The target is the bacterial sensory transduction protein RegX3, the response regulator of a two-component signalling system. The site lies mainly along its first helix, together with neighbouring loops and the start of its last helix.

The target sequence is: MGPPRVLIVEDEPNIVLSLEFLMKKAGLETEVVRDGRAALARLDGEPADVVILDLMLPGVDGFEILRELRSRPGWSQTRVVVLTARGRQNERERGLELGADDYVTKPFSTRELLERVKALLAGGADG

The starting binder is an antibody Fv with these heavy and light variable domains: VH: QVQLVQSGAEVKKPGASVKVSCKAFGYTFEADILHWVRQAPGQGLEWVGWIIGDGDKTNYAQKFQGRVTMTRDTSISTAYMELSRLRSDDTAVYYCARLDVFSHYKEIWGQGTMVTVSS VL: DIQMTQSPSSVSASVGDRVTIACRASESISKHLNWYQQRPGKAPQLLIYAASSLQSGVPSRFSGSGSGTDFTLTINSLQPEDFATYYCQQVSSDPWTFGGGTKLEIK

Modelled complex:
Amino acid sequence: MGPPRVLIVEDEPNIVLSLEFLMKKAGLETEVVRDGRAALARLDGEPADVVILDLMLPGVDGFEILRELRSRPGWSQTRVVVLTARGRQNERERGLELGADDYVTKPFSTRELLERVKALLAGGADG
Amino acid sequence: QVQLVQSGAEVKKPGASVKVSCKAFGYTFEADILHWVRQAPGQGLEWVGWIIGDGDKTNYAQKFQGRVTMTRDTSISTAYMELSRLRSDDTAVYYCARLDVFSHYKEIWGQGTMVTVSS
Amino acid sequence: DIQMTQSPSSVSASVGDRVTIACRASESISKHLNWYQQRPGKAPQLLIYAASSLQSGVPSRFSGSGSGTDFTLTINSLQPEDFATYYCQQVSSDPWTFGGGTKLEIK
């Protein structure tokens, strides 16, 4: 069993750099996808343990990525944290309806995001 | 309440090295990105590079590659930029800046350190 | 490297005027563009990030727009304290590069 894998779907380079550093320092493996088309293609590969999905990704609608992820049996155990913009209440509600496990509103503390990721991984592990 | 305080002005001769410090107050380093930006007198801003972690990852502008080293010591909340083989065109104010994209995209700048390179 | 071309290099305007500053990237940077204000003798201050998002405490007379390669900073109803040099910066890819600056002079 390798370390848990986190798939980061985010195009903002500074967010990616900070997330990769923080997650790797916490003992998690990271993989980054920066555009919506690549994110959809990535769903054909091995599932991640957690997906951090930015809804503000250019190109493909982030909700379409979430819906496609949830339609795939291989990704049924994957936990999904959605990143939303402040003031986008409808995105939060829609993300949860489509099967996101948690949401985080930008801006947020990197520590808080890591804690939510760890909680999702621990909840799944205790099963 | 976060503040970055830089070391004082320095006068150096060509060929020497300088090490500028940047101490953080009211904050413990985490996954934030620390940038260094310089500004020659009367000129625009020039990015030197960034560092994250205790030097776990750095990236430098090509023109400084091989002459600049960025380090951090999180036990004393201090970052350093060392520039070697100084030339007169390295005369500038050097700024450190902390970027936290996860807390309202806060960007805090140090007050700047004037480095003068003259014979 | 992504080159940032900023225009005009200087502008002279009166209090109350509307001023627009342009910034163009040599290739698409999506919305990964910052705007900075630098008053004489001071460190730069972030005004706008992600092309259009105002930093906390920035007056609403400042606004940013654009995506891809073309971006603008607009100051509505210019105030005396807005006399400064303004820089755009792309943060899409390393090295992170600045525009050449626009010096705003008050008539």
């Amino acid at each position: 069993m390798g370390p848990p894998r986190v798939l980061i779907v985010e195009d903002e380079p500074n967010i990616v750099l900070s997330l990769e550093f923080l997650m790797k320092k916490a003992g998690l493996e990271t993989e980054v996808v920066r555009d919506g088309r690549a994110a959809l293609a990535r769903l054909d590969g091995e599932p991640a343990d957690v997906v951090i999905l930015d809804l503000m990704l250019p190109g493909v609608d982030g909700f379409e990525i979430l819906r496609e992820l949830r339609s795939r049996p291989g990704w049924s155990q994957t936990r999904v944290v959605v990143l939303t913009a402040r003031g986008r209440q409808n995105e939060r509600e829609r993300g949860l309806e489509l099967g996101a496990d948690d949401y985080v509103t930008k801006p947020f503390s990197t520590r808080e995001l890591l804690e939510r990721v760890k909680a999702l991984l621990a909840g799944g592990a205790d099963g | 309440q976060v503040q970055l305080v830089q070391s004082g002005a320095e006068v150096k001769k060509p060929g020497a090295s300088v090490k500028v410090s940047c101490k953080a107050f009211g904050y413990t380093f985490e996954a934030d990105i620390l940038h260094w930006v310089r500004q020659a007198p009367g000129q625009g801003l020039e990015w030197v590079g960034w560092i994250i972690g205790d030097g776990d990852k750095t990236n430098y502008a090509q023109k400084f590659q091989g002459r600049v080293t960025m380090t951090r010591d999180t036990s004393i909340s201090t970052a350093y930029m060392e520039l070697s083989r100084l030339r007169s065109d390295d005369t500038a104010v050097y700024y450190c800046a902390r970027l936290d994209v996860f807390s309202h995209y806060k960007e805090i700048w140090g007050q700047g350190t004037m480095v003068t390179v003259s014979s | 490297d992504i080159q940032m071309t900023q225009s005009p290099s200087s502008v002279s305007a009166s209090v109350g005027d509307r001023v627009t500053i342009a910034c163009r990237a040599s290739e698409s940077i999506s919305k990964h563009l910052n705007w900075y204000q630098q008053r004489p003798g001071k460190a730069p201050q972030l005004l706008i990030y992600a092309a259009s998002s105002l930093q906390s405490g920035v007056p609403s007379r400042f606004s940013g727009s654009g995506s891809g390669t073309d971006f603008t900073l607009t100051i509505n109803s210019l105030q005396p304290e807005d006399f400064a040099t303004y820089y755009c910066q792309q943060v899409s890819s390393d090295p992170w590069t600045f525009g050449g600056g626009t010096k705003l002079e008050i008539k």

Numbering runs sequentially along each chain, without an antibody scheme. Binder residues are marked heavy or light, and all others belong to the target. The first helix presents polar Asn14 and Ser18, hydrophobic Leu17 and Phe21, and charged Lys25. Nearby lie acidic Asp11 and Glu12 and the stretch from Lys106 to Thr110. Every structure and outcome here is a computational prediction, and none comes from an assay. Each step modifies the baseline, meaning the best design so far.

Consider heavy Ile33Met together with light Ser92Phe: does predicted binding drop? Yes, it drops steeply, and the starting design remains the baseline. Heavy Ile33, in CDR-H1, rests against Asn14 and Leu17, while light Ser92, in CDR-L3, only grazes Pro13. The variant cannot be placed reliably on the target, so there are no new contacts to read. A flexible methionine may fit less snugly, or the phenylalanine may crowd the interface, but the pair cannot be separated.

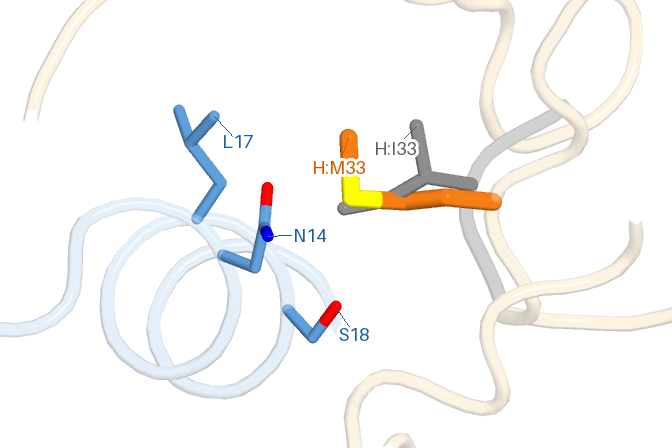
Heavy Ile33Met beside Asn14, Leu17 and Ser18, with the old side chain gray, the new one orange and target residues blue. Only one of the repeated predictions is pictured each time, with dashes for its possible hydrogen bonds; the text counts only contacts that most of the models share.

Suppose someone claims that heavy Phe29Asp makes a better binder than the baseline. Do you agree? The prediction does: binding improves, and the substitution is carried forward. The phenylalanine, in CDR-H1, has no lasting contact with the target, whereas the aspartate sits against Thr110 and hydrogen-bonds to it. Heavy Glu30 and heavy Ala31 also gain contact with Phe21. A carboxylate is a good partner for a threonine, and it may help the whole loop settle onto the site.

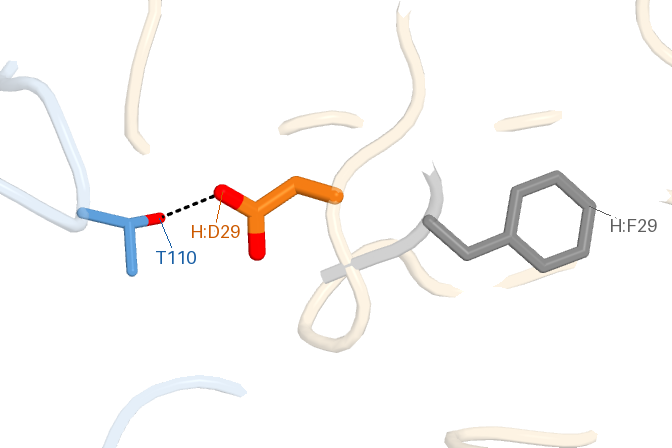
Heavy Phe29Asp beside Thr110.

Is heavy Ile52Phe an upgrade over the baseline? No, it is a large predicted downgrade, and it is discarded. Heavy Ile52, in CDR-H2, lies against Leu17 and Phe21. With phenylalanine there, no trustworthy arrangement of the complex emerges. Both side chains are hydrophobic, so the likely difficulty is shape: a broad, rigid ring may not fit where a compact branched group does.

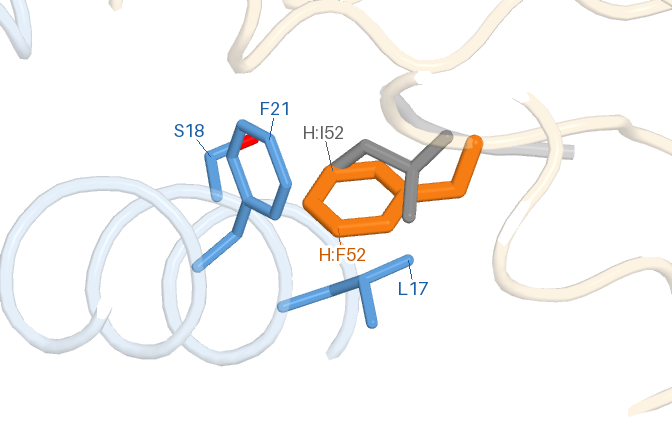
Heavy Ile52Phe with Leu17, Ser18 and Phe21.

Would you call heavy Asp56Leu with heavy Phe102Ile favourable or unfavourable for binding? Unfavourable, by prediction, so neither is kept. Heavy Asp56, in CDR-H2, touches Phe21, but the leucine fails to hold that contact despite being greasier. In CDR-H3, heavy Ile102 keeps the backbone hydrogen bond to Phe108 and still meets Ser18, Phe108 and Thr110, yet loses the ring's contact with Leu19. Heavy Ala31 also leaves Phe21, and heavy Tyr105 loses its hydrogen bond to Asn14. Isoleucine may be too short here, although either substitution could be responsible.

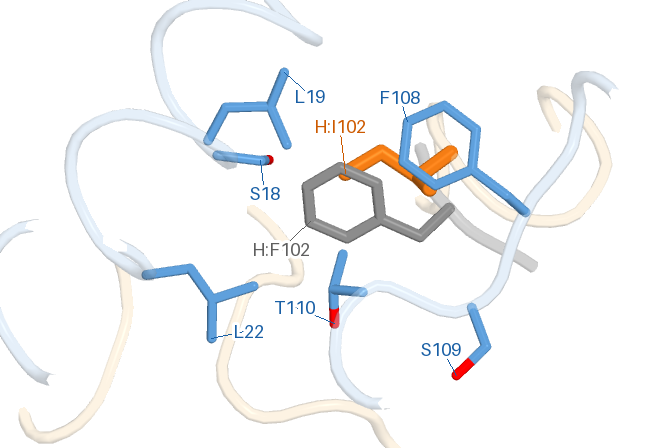
Heavy Phe102Ile among Ser18, Leu19, Leu22, Phe108 and Thr110.

With heavy Glu30Asp and light Lys31Arg, does the binder become less sticky toward the target? No, it is predicted to become stickier, and both join the baseline. The shorter heavy Asp30 preserves the contact with Phe21 and the salt bridge to Lys25. In CDR-L1, light Lys31 has no consistent partner, but light Arg31 forms a salt bridge with Asp11 and leans on Pro58. Heavy Tyr105 also picks up Ile15. Arginine's broad, flat charged group suits a carboxylate and plausibly explains the gain, though it is not tested alone.

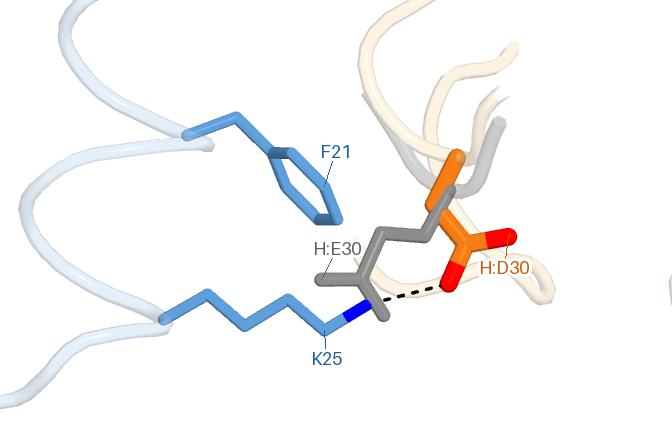
Heavy Glu30Asp beside Phe21 and Lys25.

Now judge heavy Asp30Trp with light His32Phe: does binding fall? Yes, computed binding falls sharply, and the baseline stands. The tryptophan gives up Phe21 and Lys25 without finding another stable contact. Light His32, in CDR-L1, hydrogen-bonds to the backbone of Asp11 and touches Pro13, whereas its replacement lies against Leu17 and Phe21 because the antibody sits differently on the target. Removing polar links from both chains may undo the original orientation.

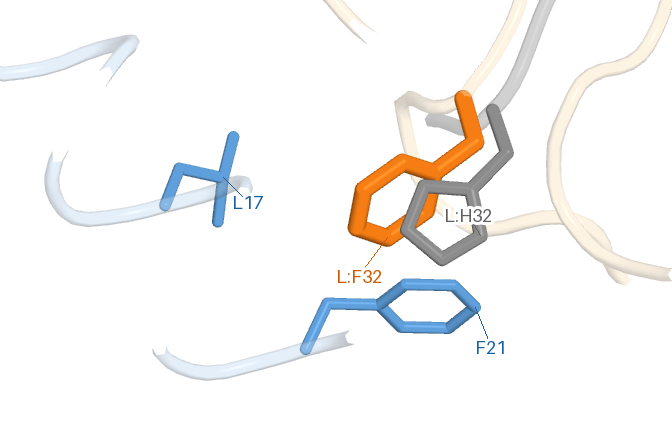
Light His32Phe with Leu17 and Phe21, the old binder laid onto the new pose.

Would you agree that heavy Asp30Ser binds better than the baseline? The prediction has them about equal, so the aspartate stays. Serine still touches Phe21 and exchanges the salt bridge to Lys25 for a hydrogen bond. This suggests that a negative charge is dispensable here when a small polar group can reach the same lysine.

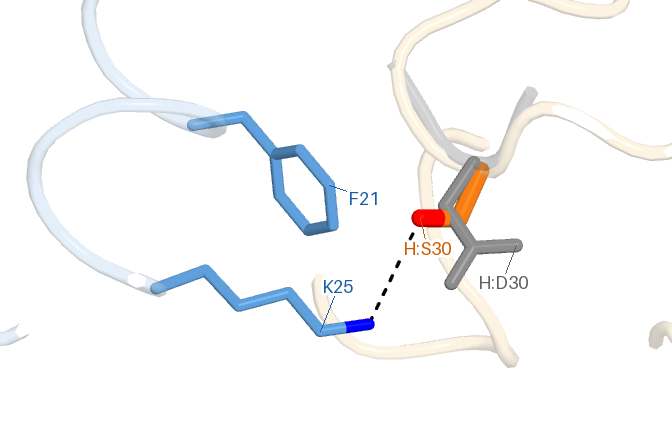
Heavy Asp30Ser beside Phe21 and Lys25.

Is heavy Leu34Ile combined with heavy His104Pro an upgrade? Yes, modelled binding improves, and both are carried forward. Heavy position 34, in CDR-H1, makes no sustained target contact with either side chain. Heavy His104, in CDR-H3, touches Lys106 and Pro107 and hydrogen-bonds to the backbone of Lys106. The proline stays against Lys106 and bonds to it through its own backbone. These contacts do not explain the gain. Proline may stiffen the loop, or isoleucine may adjust packing within the antibody.

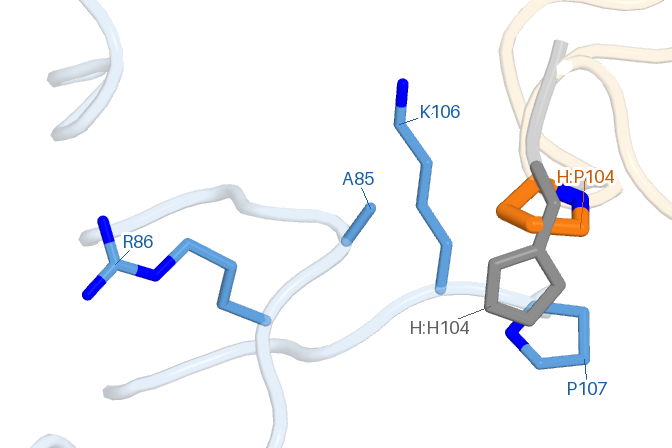
Heavy His104Pro with Ala85, Arg86, Lys106 and Pro107.

Is heavy His35Gln favourable or unfavourable? Strongly unfavourable for predicted binding, so the histidine is retained. Heavy His35, in CDR-H1, hydrogen-bonds to Asn14, while glutamine holds no target contact. The effect spreads to CDR-H3, where heavy Pro104 stops resting on Lys106 and heavy Tyr105 loses Glu12 altogether. Glutamine can form hydrogen bonds too, so the ring's fixed geometry probably matters, perhaps also as a support for the neighbouring loop.

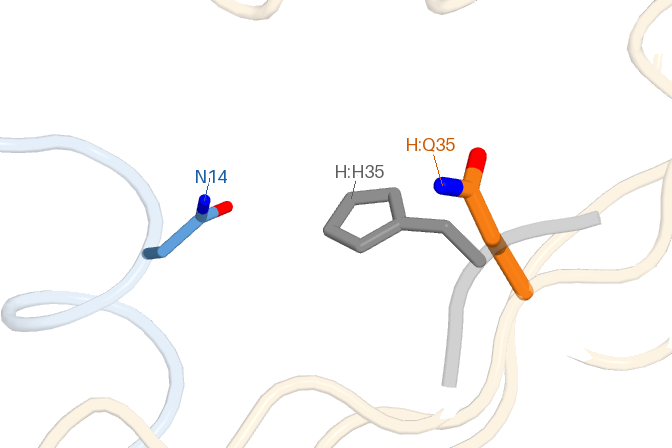
Heavy His35Gln beside Asn14.

Do heavy Tyr105Phe and light His32Phe leave the binder less sticky? Yes, far less sticky in the prediction, and both are dropped. Heavy Tyr105, in CDR-H3, hydrogen-bonds to Glu12 and Asn14 and lies against Glu12 and Ile15. Without its hydroxyl, the ring no longer stays on the target. Light Phe32 touches Asp11 but cannot reproduce histidine's hydrogen bonds to its side chain and backbone. Heavy Pro104 also loses its packing against Lys106. This polar patch appears to need more than aromatic bulk, though each substitution's share is unknown.

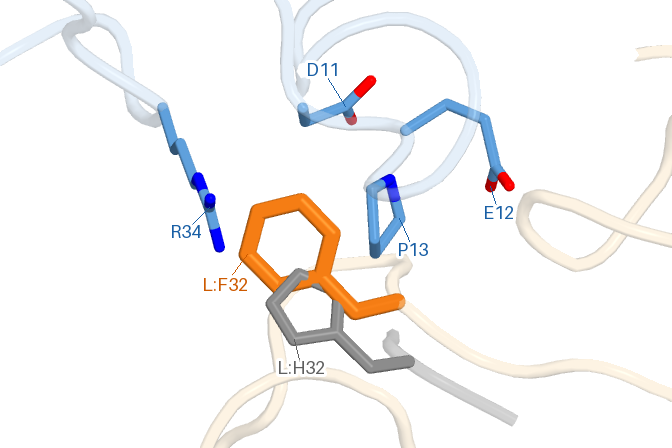
Light His32Phe with Asp11, Glu12, Pro13 and Arg34.

What about heavy Ile52Ser: does binding drop? Yes, it is expected to drop a long way, and the baseline is unchanged. Small, polar serine removes most of the hydrocarbon that meets Leu17 and Phe21, and the modelled complex is too uncertain to interpret. Since phenylalanine also fares badly, this position seems to need both hydrophobic character and a particular size.

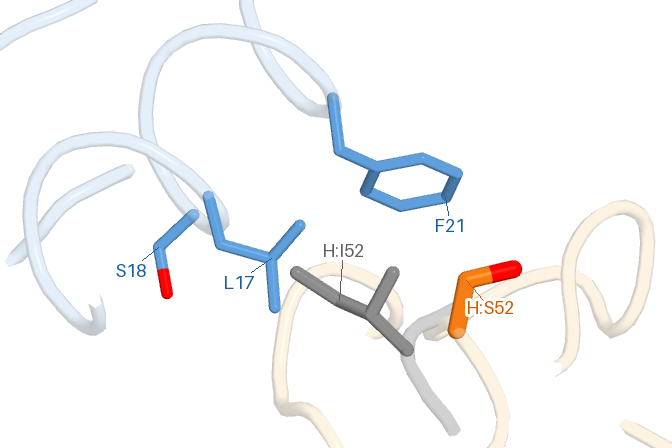
Heavy Ile52Ser with Leu17, Ser18 and Phe21.

Take the claim that heavy Val101Gln with light Arg31Phe beats the baseline. Agree or disagree? Disagree: it is computed to bind much worse and is set aside. Heavy Val101, in CDR-H3, nestles against Asn14 and Ile15, with a backbone hydrogen bond to Lys106. The glutamine merely brushes Ser109 and Thr110. Light Phe31 touches Met56 but forfeits arginine's salt bridge to Asp11, hydrogen bond to the Met56 backbone and contact with Pro58. The antibody shifts, heavy Asp29 trades Thr110 for a salt bridge with Arg111, and heavy Phe102 leaves Ser18. Lost close packing, lost charge pairing or both could be the cause.

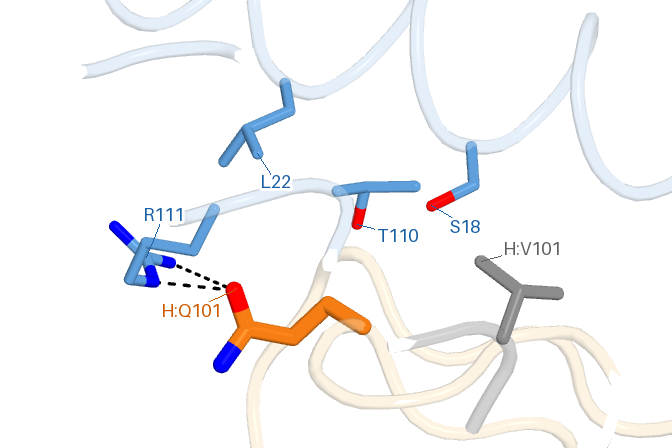
Heavy Val101Gln with Ser18, Leu22, Thr110 and Arg111, the old binder laid onto the new pose.

Is heavy Asp30Glu with heavy Pro104Gly an upgrade? No, it is a sideways move in predicted binding, and neither is adopted. Glutamate keeps the Phe21 contact and the Lys25 salt bridge. Glycine gives up proline's contacts with Lys106 and only skims Pro107. Unless the two substitutions offset each other, those proline contacts seem to contribute little.

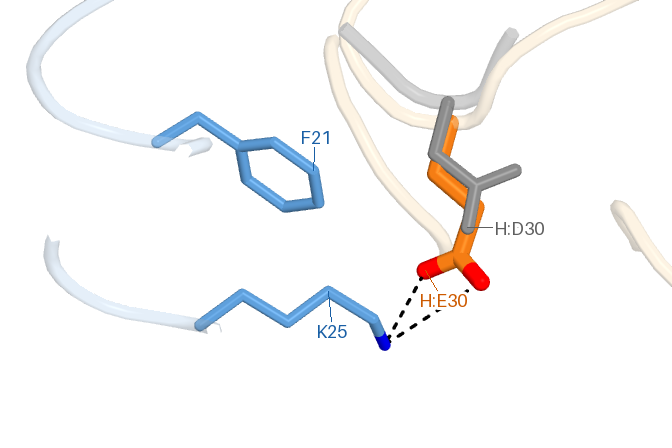
Heavy Asp30Glu beside Phe21 and Lys25.

Are heavy Leu99Thr and heavy Tyr105Asp together favourable or unfavourable? They are predicted to be highly unfavourable, so the baseline holds. Heavy Leu99, in CDR-H3, presses against Asn14, which the shorter threonine scarcely reaches. The aspartate loses all of tyrosine's contacts with Glu12, Asn14 and Ile15. It is probably too short, and Glu12 may repel it. Elsewhere, heavy Asp29 gains a salt bridge with Arg111 and heavy Val101 meets Ser18, but packing is lost at Thr110 and Lys106, as is the bond from light Arg31 to Met56.

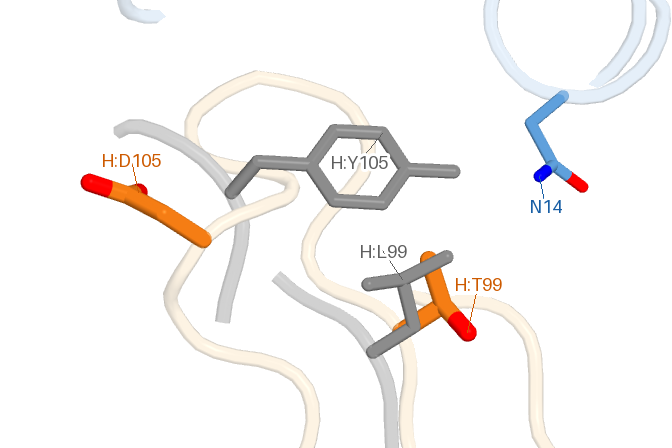
Heavy Tyr105Asp and heavy Leu99Thr near Asn14, the old binder laid onto the new pose.

The best design overall carries heavy Phe29Asp, heavy Glu30Asp, heavy Leu34Ile, heavy His104Pro and light Lys31Arg. It is predicted to bind far better than the starting antibody, and its interface is modelled with confidence.

Its sequence is: VH: QVQLVQSGAEVKKPGASVKVSCKAFGYTDDADIIHWVRQAPGQGLEWVGWIIGDGDKTNYAQKFQGRVTMTRDTSISTAYMELSRLRSDDTAVYYCARLDVFSPYKEIWGQGTMVTVSS VL: DIQMTQSPSSVSASVGDRVTIACRASESISRHLNWYQQRPGKAPQLLIYAASSLQSGVPSRFSGSGSGTDFTLTINSLQPEDFATYYCQQVSSDPWTFGGGTKLEIK

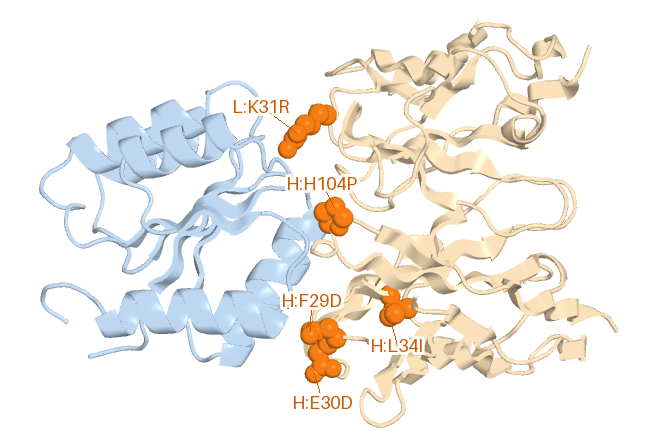
The whole final complex, with the target pale blue, the binder pale orange and side chains that differ from the start as orange spheres.

So what does this target want from a binder? Around Asp11, Glu12 and Asn14, the predictions favour precisely placed polar groups: histidines at heavy 35 and light 32, tyrosine at heavy 105 and arginine at light 31. Along the helix, they favour branched hydrophobic side chains at heavy 33, 52, 99 and 101, with the ring of heavy Phe102 reaching Leu19 and Phe108. Near Thr110, they favour aspartate at heavy 29. The evidence is cleanest for heavy 29, 35 and 52, since the other preferences come from paired substitutions.

There is more freedom at heavy 30, where an acid or serine can engage Lys25, and apparently at heavy 104, where glycine can stand in for proline. The predictions argue against putting a bulky ring or a small polar group at heavy 52, against replacing hydrogen-bonding side chains with phenylalanine near the acidic loop, and against assuming that one polar residue can do the job of another at Asn14.